# Substitutions in a nanobody designed against a head decoration protein

The target is a head decoration protein from Pseudomonadota.

Target sequence: MYAQIKTEGTYTPDALFAGETDDVVAKKIVVLGGGGVLARGAVLGKITASGKLVLSVSAANDGSEVPYAILADDDVDASGADVEAMAYFNGPFNAAALTFGDGHTAASTFDALRDKGIFLV

Starting nanobody (VHH), numbered sequentially along the chain: QVQLVETGGGLVQPGGSLRLSCTASGFTVGTSIMTWYRQAPGKQRELVAVIYTDNDATNYTDSVRGRFTISRDNTKNMVYLQMNSLKPEDTAVYYCNVYARGSWGQGTQVTVSS

All structures here are generated by modelling, and the effects on binding are predicted from them rather than measured.

## 1. S32G/Y99P

The S32G/Y99P variant's predicted engagement with the target fades sharply against the baseline, the best design so far and here the starting nanobody. In the baseline, S32 in CDR1 grazes target G34 and S79, while Y99 in CDR3 rests against target V54, L55 and V57 and hydrogen-bonds to the L55 backbone. The variant cannot be placed reliably. Proline has neither tyrosine's reach nor its hydroxyl, and glycine may loosen CDR1, so either could contribute.

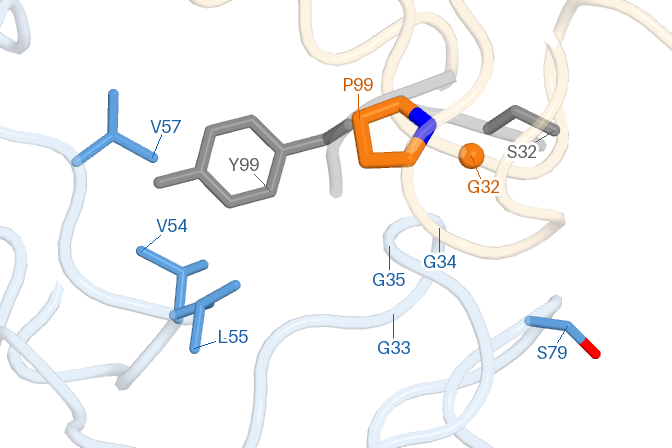
S32G/Y99P is laid onto the earlier pose near target G34, V54, L55, V57 and S79, with old side chains gray, new ones orange and target residues blue. The close-ups each come from a single predicted structure, whose polar contacts are dashed; the text follows the consensus of the predictions, so the two can differ.

## 2. T53M/Y99F

Relative to the baseline, T53M/Y99F is predicted to bind far worse. T53 in CDR2 hydrogen-bonds to the backbone of target G33, as Y99 does to that of L55. Methionine and phenylalanine both lack the hydroxyl for such a bond, and no dependable binding arrangement emerges. Losing these polar anchors is a plausible cause, though their shares cannot be separated.

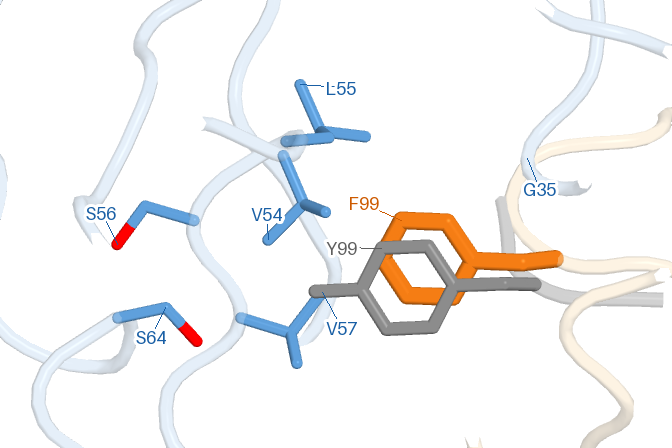
Y99F is shown with target V54, L55, S56 and V57.

## 3. Y99W

With Y99W alone, predicted binding improves. Tryptophan keeps the contacts with target V54 and V57 and the hydrogen bond to the L55 backbone, and trades close packing against L55 for contact with A60. The indole probably suits this patch because it offers a broader nonpolar face while still carrying a hydrogen-bond donor. This design becomes the baseline.

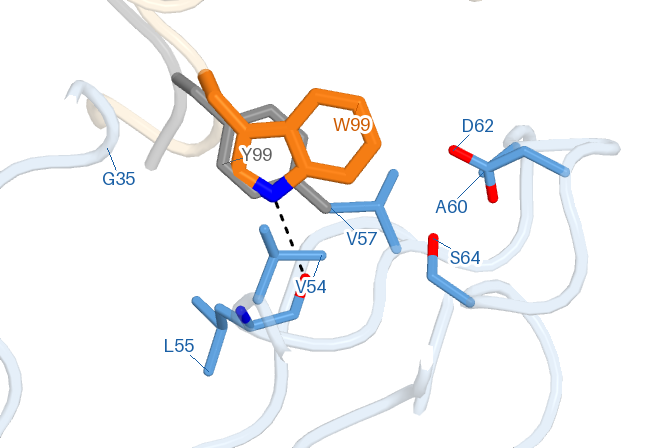
Y99W is shown with target V54, L55, V57 and A60.

## 4. S32R/Y52F

S32R/Y52F is expected to weaken the complex greatly. Y52 in CDR2 lies against target I47 and D62 and hydrogen-bonds to D62, a bond phenylalanine cannot make. Arginine meanwhile puts a long, charged chain where serine only brushes target G34 and S79. The modelling finds no convincing placement, and either the lost bond or crowding could be responsible.

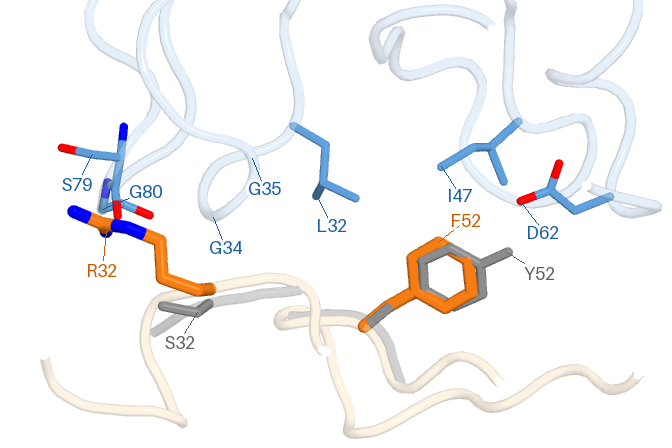
S32R/Y52F is overlaid on the earlier pose beside target G34, I47, D62 and S79.

## 5. S32T

The S32T variant's computed engagement with the target fades. Threonine makes the same glancing contact with target G34 and S79 as serine, but the neighbouring binder residue I33 loses its packing against target G33. The added methyl group may shift CDR1 a little in this design. The Y99W design remains the baseline.

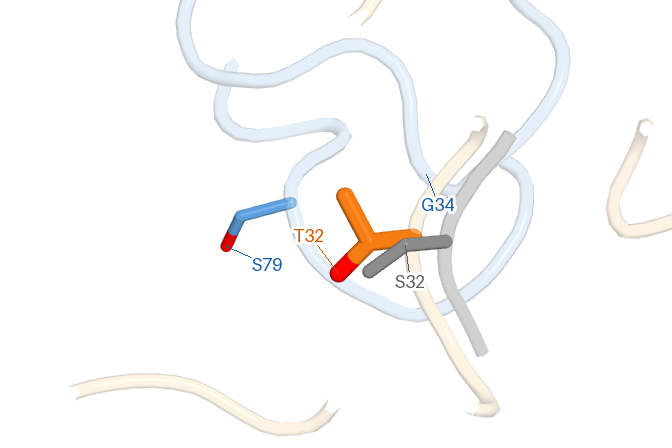
S32T is shown with target G34 and S79.

## 6. I33T/Y52F

Compared with the baseline, I33T/Y52F is predicted to bind much less well. I33 in CDR1 nestles against the target loop L32, G33 and G34, and its backbone hydrogen-bonds to that of G34. Threonine is also branched but offers less nonpolar surface, and F52 again gives up the hydroxyl that bonds to target D62. The variant's position is uncertain, and neither substitution is isolated.

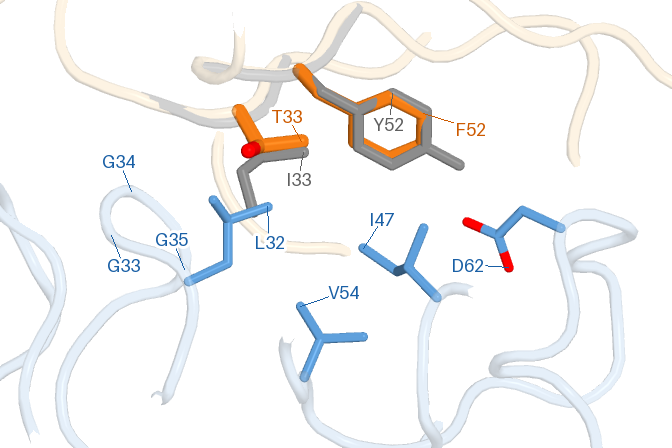
I33T/Y52F is superimposed on the earlier pose with target L32, G33, G34, I47 and D62.

## 7. I33Q/D54W

For I33Q/D54W, predicted binding worsens substantially. D54 in CDR2 touches target K52 and forms a salt bridge with it, although it also sits near the like charge of target D82. Tryptophan removes both the attraction and the repulsion while adding bulk, and glutamine brings a polar group to the site that I33 fills beside target L32. No reliable complex is modelled, so any relief near D82 appears insufficient to offset the other changes.

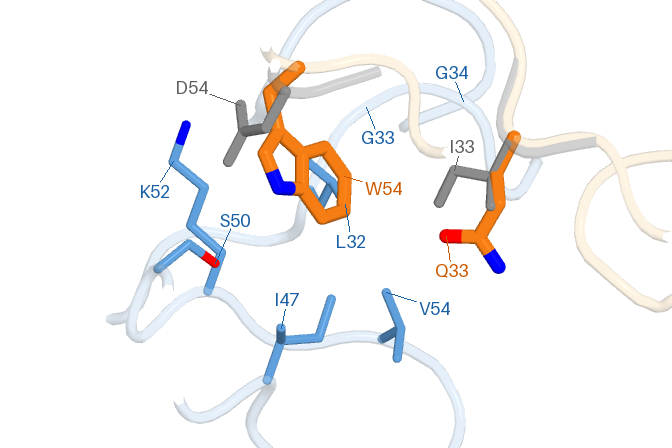
I33Q/D54W is laid onto the earlier pose near target L32, G33, G34 and K52.

## 8. N55G/R101N

N55G/R101N is expected to strengthen the complex. Neither position 55 in CDR2 nor position 101 in CDR3 has a persistent target contact before or after, so contacts do not explain the gain. Glycine could ease the turn beside binder D54, and removing arginine alters the charge of CDR3, but both ideas are conjecture. The pair joins Y99W in the baseline.

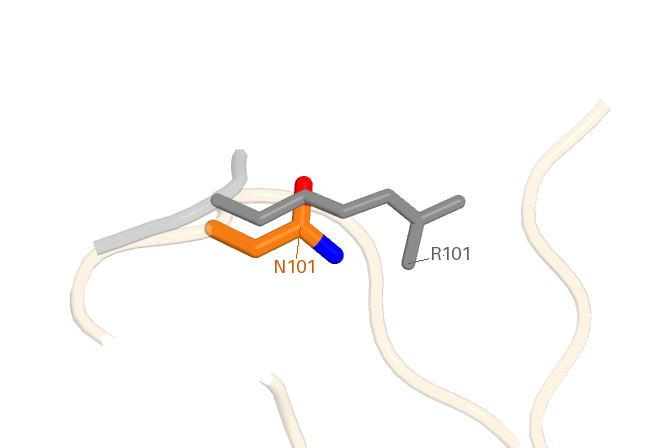
R101N is shown, with no target residue close enough to be drawn.

## 9. I33F

The I33F variant's predicted engagement with the target falls steeply. Isoleucine's fit against target L32, G33 and G34 gives way to a complex with no trustworthy geometry. This single substitution shows that hydrophobicity alone is not enough at position 33. Because the loop lies close enough for a backbone-to-backbone hydrogen bond, a rigid ring may be too large or the wrong shape for the space.

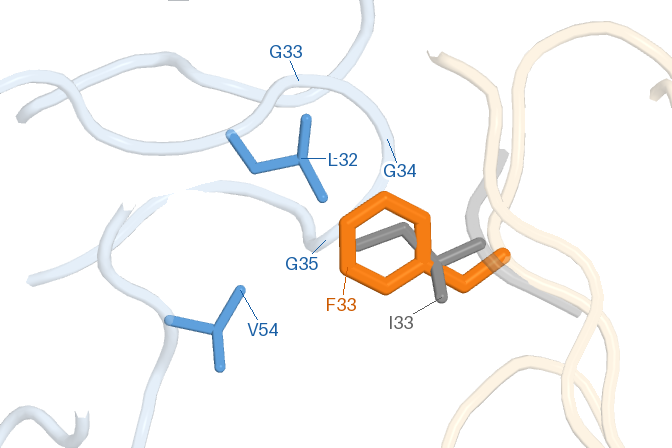
I33F is shown with target L32, G33, G34 and V54.

## 10. D54L/N59Y

Relative to the baseline, D54L/N59Y is expected to bind far worse. Leucine might preserve D54's contact with target L32, but it cannot form the salt bridge with K52. Further along CDR2, tyrosine replaces the compact amide through which N59 hydrogen-bonds to target N61. The variant has no well-defined placement, consistent with the loss of either or both polar pairings.

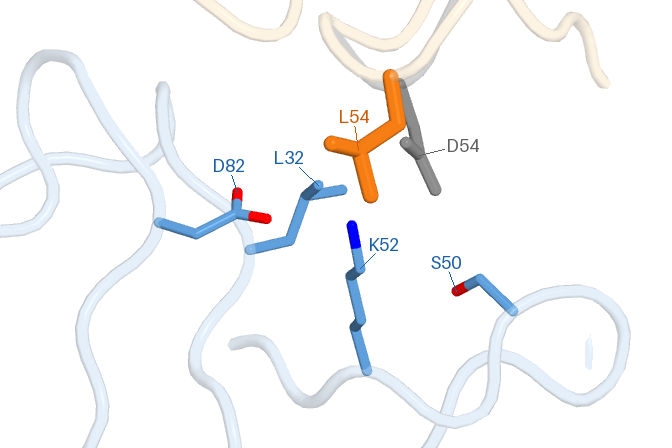
D54L is overlaid on the earlier pose with target L32, S50, K52 and D82.

## 11. S32A/D54S

With S32A/D54S, predicted binding deteriorates markedly. A32 skims target G34 just as serine does. S54, however, only brushes target L32, K52 and D82, whereas aspartate sits firmly against L32 and forms the salt bridge with K52. The contacts point to position 54 as the likelier cause, although S32A is not tested separately.

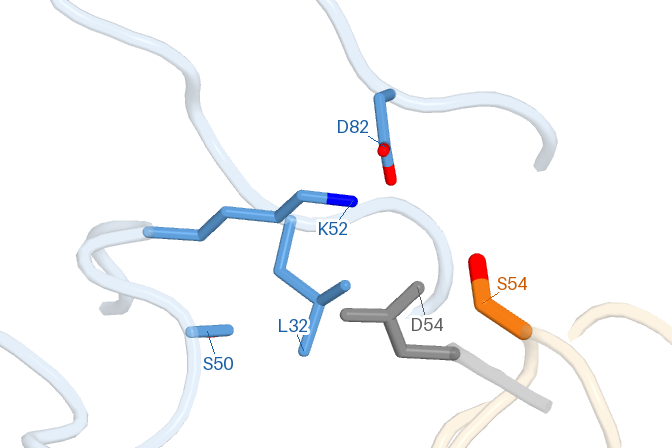
D54S is shown with target L32, S50, K52 and D82.

## 12. I33D/W99R

I33D/W99R is expected to weaken the complex severely. The baseline sets I33 against the target loop from L32 to G34, and W99 against target V54, V57 and A60. Both positions now carry a charge, and the binder cannot be positioned with confidence. Burying charges against these uncharged surfaces is probably costly, even though arginine could in principle donate a hydrogen bond to the L55 backbone.

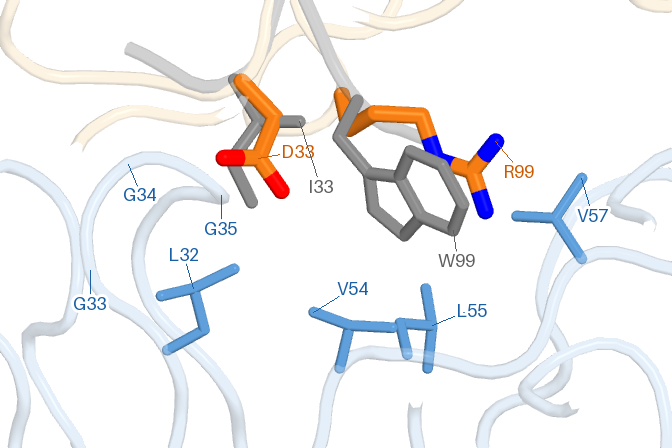
I33D/W99R is superimposed on the earlier pose near target L32, G33, G34, V54, L55 and V57.

## 13. T31N/T53D

The T31N/T53D variant's modelled engagement with the target drops a long way. T31 in CDR1 has only light contact with target G33, G34, S79 and G80, while T53 leans on G33 and hydrogen-bonds to its backbone. Aspartate cannot normally donate a hydrogen bond as threonine does, and it brings a charge close to the loop. No settled pose results, and T31N may share the responsibility.

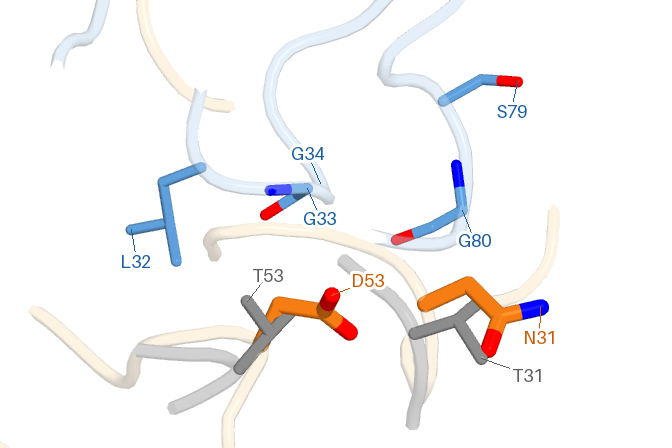
T31N/T53D is shown with target G33, G34, S79 and G80.

## 14. S32T/G102N

Relative to the baseline, S32T/G102N is predicted to bind better. T32 grazes target G34 as serine does, and position 102 in CDR3 has no lasting target contact as either glycine or asparagine, so contacts leave the gain unexplained. S32T alone is unfavorable in design 5, but that design also lacks N55G/R101N. The difference could therefore reflect G102N, the changed background or their combination. Both substitutions are carried into the baseline.

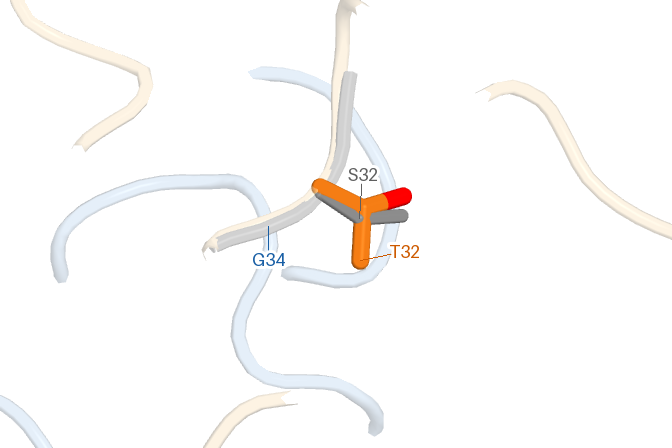
S32T is shown with target G34.

## 15. A100I

With A100I, predicted binding holds at about the same level. Alanine at this CDR3 position touches target L55; isoleucine keeps that contact and extends to G35, G36 and L38, while binder I33 also gains contact with target G35. The site evidently has room for a larger aliphatic group, but the wider footprint brings no clear benefit, for reasons the contacts do not reveal. The baseline keeps A100.

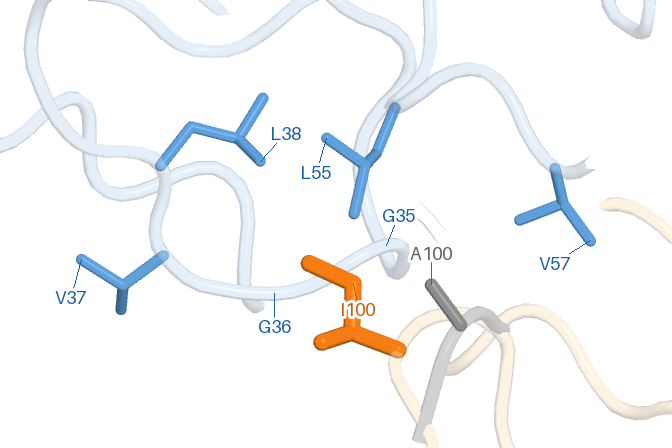
A100I is shown with target G35, G36, L38 and L55.

## 16. T32F/W99L

T32F/W99L is expected to leave the complex far weaker. Leucine is nonpolar, like target V54, V57 and A60, but it covers less area than tryptophan and cannot hydrogen-bond to the L55 backbone through its side chain. Phenylalanine adds a ring where T32 just reaches target G34. The binding geometry becomes unreliable, and either change could account for it.

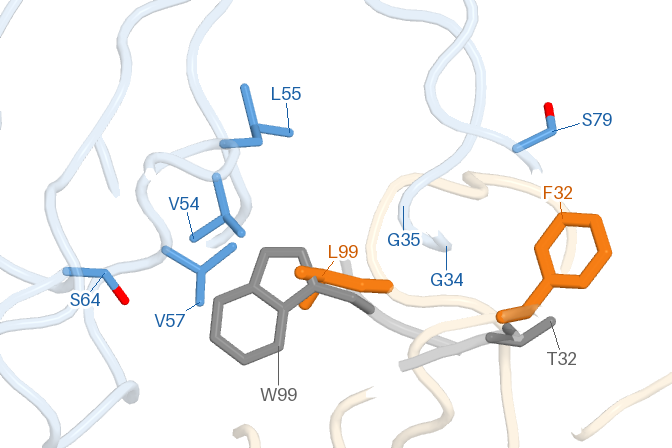
T32F/W99L is shown with target G34, V54, L55, V57 and S79.

## 17. N59D/W99N

The N59D/W99N variant's predicted engagement with the target declines sharply. Aspartate removes the donor group of N59, which hydrogen-bonds to target N61, and adds a negative charge near target D62. Asparagine at position 99 retains a donor but is probably too short and polar to reach the L55 backbone and cover V54, V57 and A60. The modelling yields no credible arrangement, and the baseline is unchanged.

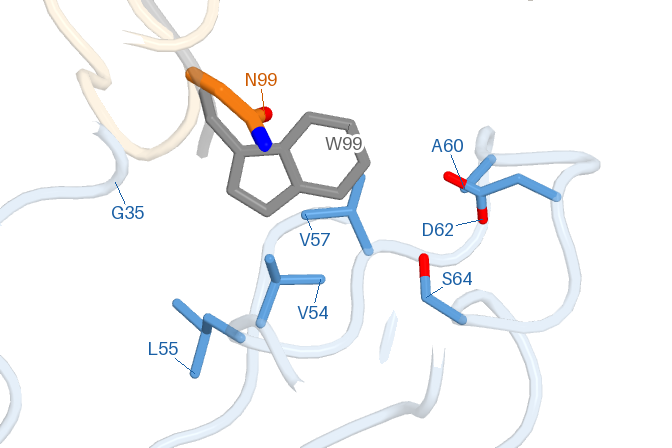
W99N is laid onto the earlier pose with target V54, L55, V57 and A60.

## The resulting design and what the target favors

The best design overall is design 14, which carries S32T/N55G/Y99W/R101N/G102N. It is predicted to bind far better than the starting nanobody, and its interface is modelled with confidence.

Final sequence: QVQLVETGGGLVQPGGSLRLSCTASGFTVGTTIMTWYRQAPGKQRELVAVIYTDGDATNYTDSVRGRFTISRDNTKNMVYLQMNSLKPEDTAVYYCNVWANNSWGQGTQVTVSS

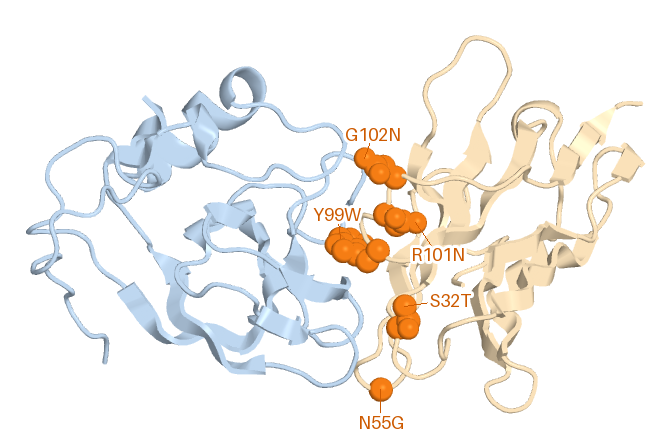
The whole final complex is shown with the target pale blue, the binder pale orange and side chains that differ from the start as orange spheres.

The predictions favor a large aromatic side chain with a hydrogen-bond donor at binder position 99, covering target V54, V57 and A60 and bonding to the L55 backbone. Tryptophan does better than tyrosine, the only gain traced to a single substitution. At position 33 they favor isoleucine, compact and nonpolar, against the target loop from L32 to G34.

In CDR2, the favored designs keep Y52's hydroxyl for target D62, T53's hydroxyl for the G33 backbone, D54's negative charge for K52 and N59's amide for N61. These preferences are less certain because each is tested only in paired substitutions. Framework residues, left unvaried, complete the interface: Y37 and L47 meet target A59, L47 also meets A60, and the Y60 backbone bonds to N61.

Position 100 accepts alanine or isoleucine, and position 32 is small in every favored design, with the value of threonine unresolved. G55, N101 and N102 accompany predicted gains without steady contact with the target. The predictions argue most directly against phenylalanine at position 33. They also disfavor designs with polar or charged residues there, with bulky residues at 32, without the CDR2 polar pairings, or with a side chain at 99 that lacks either the ring or the donor.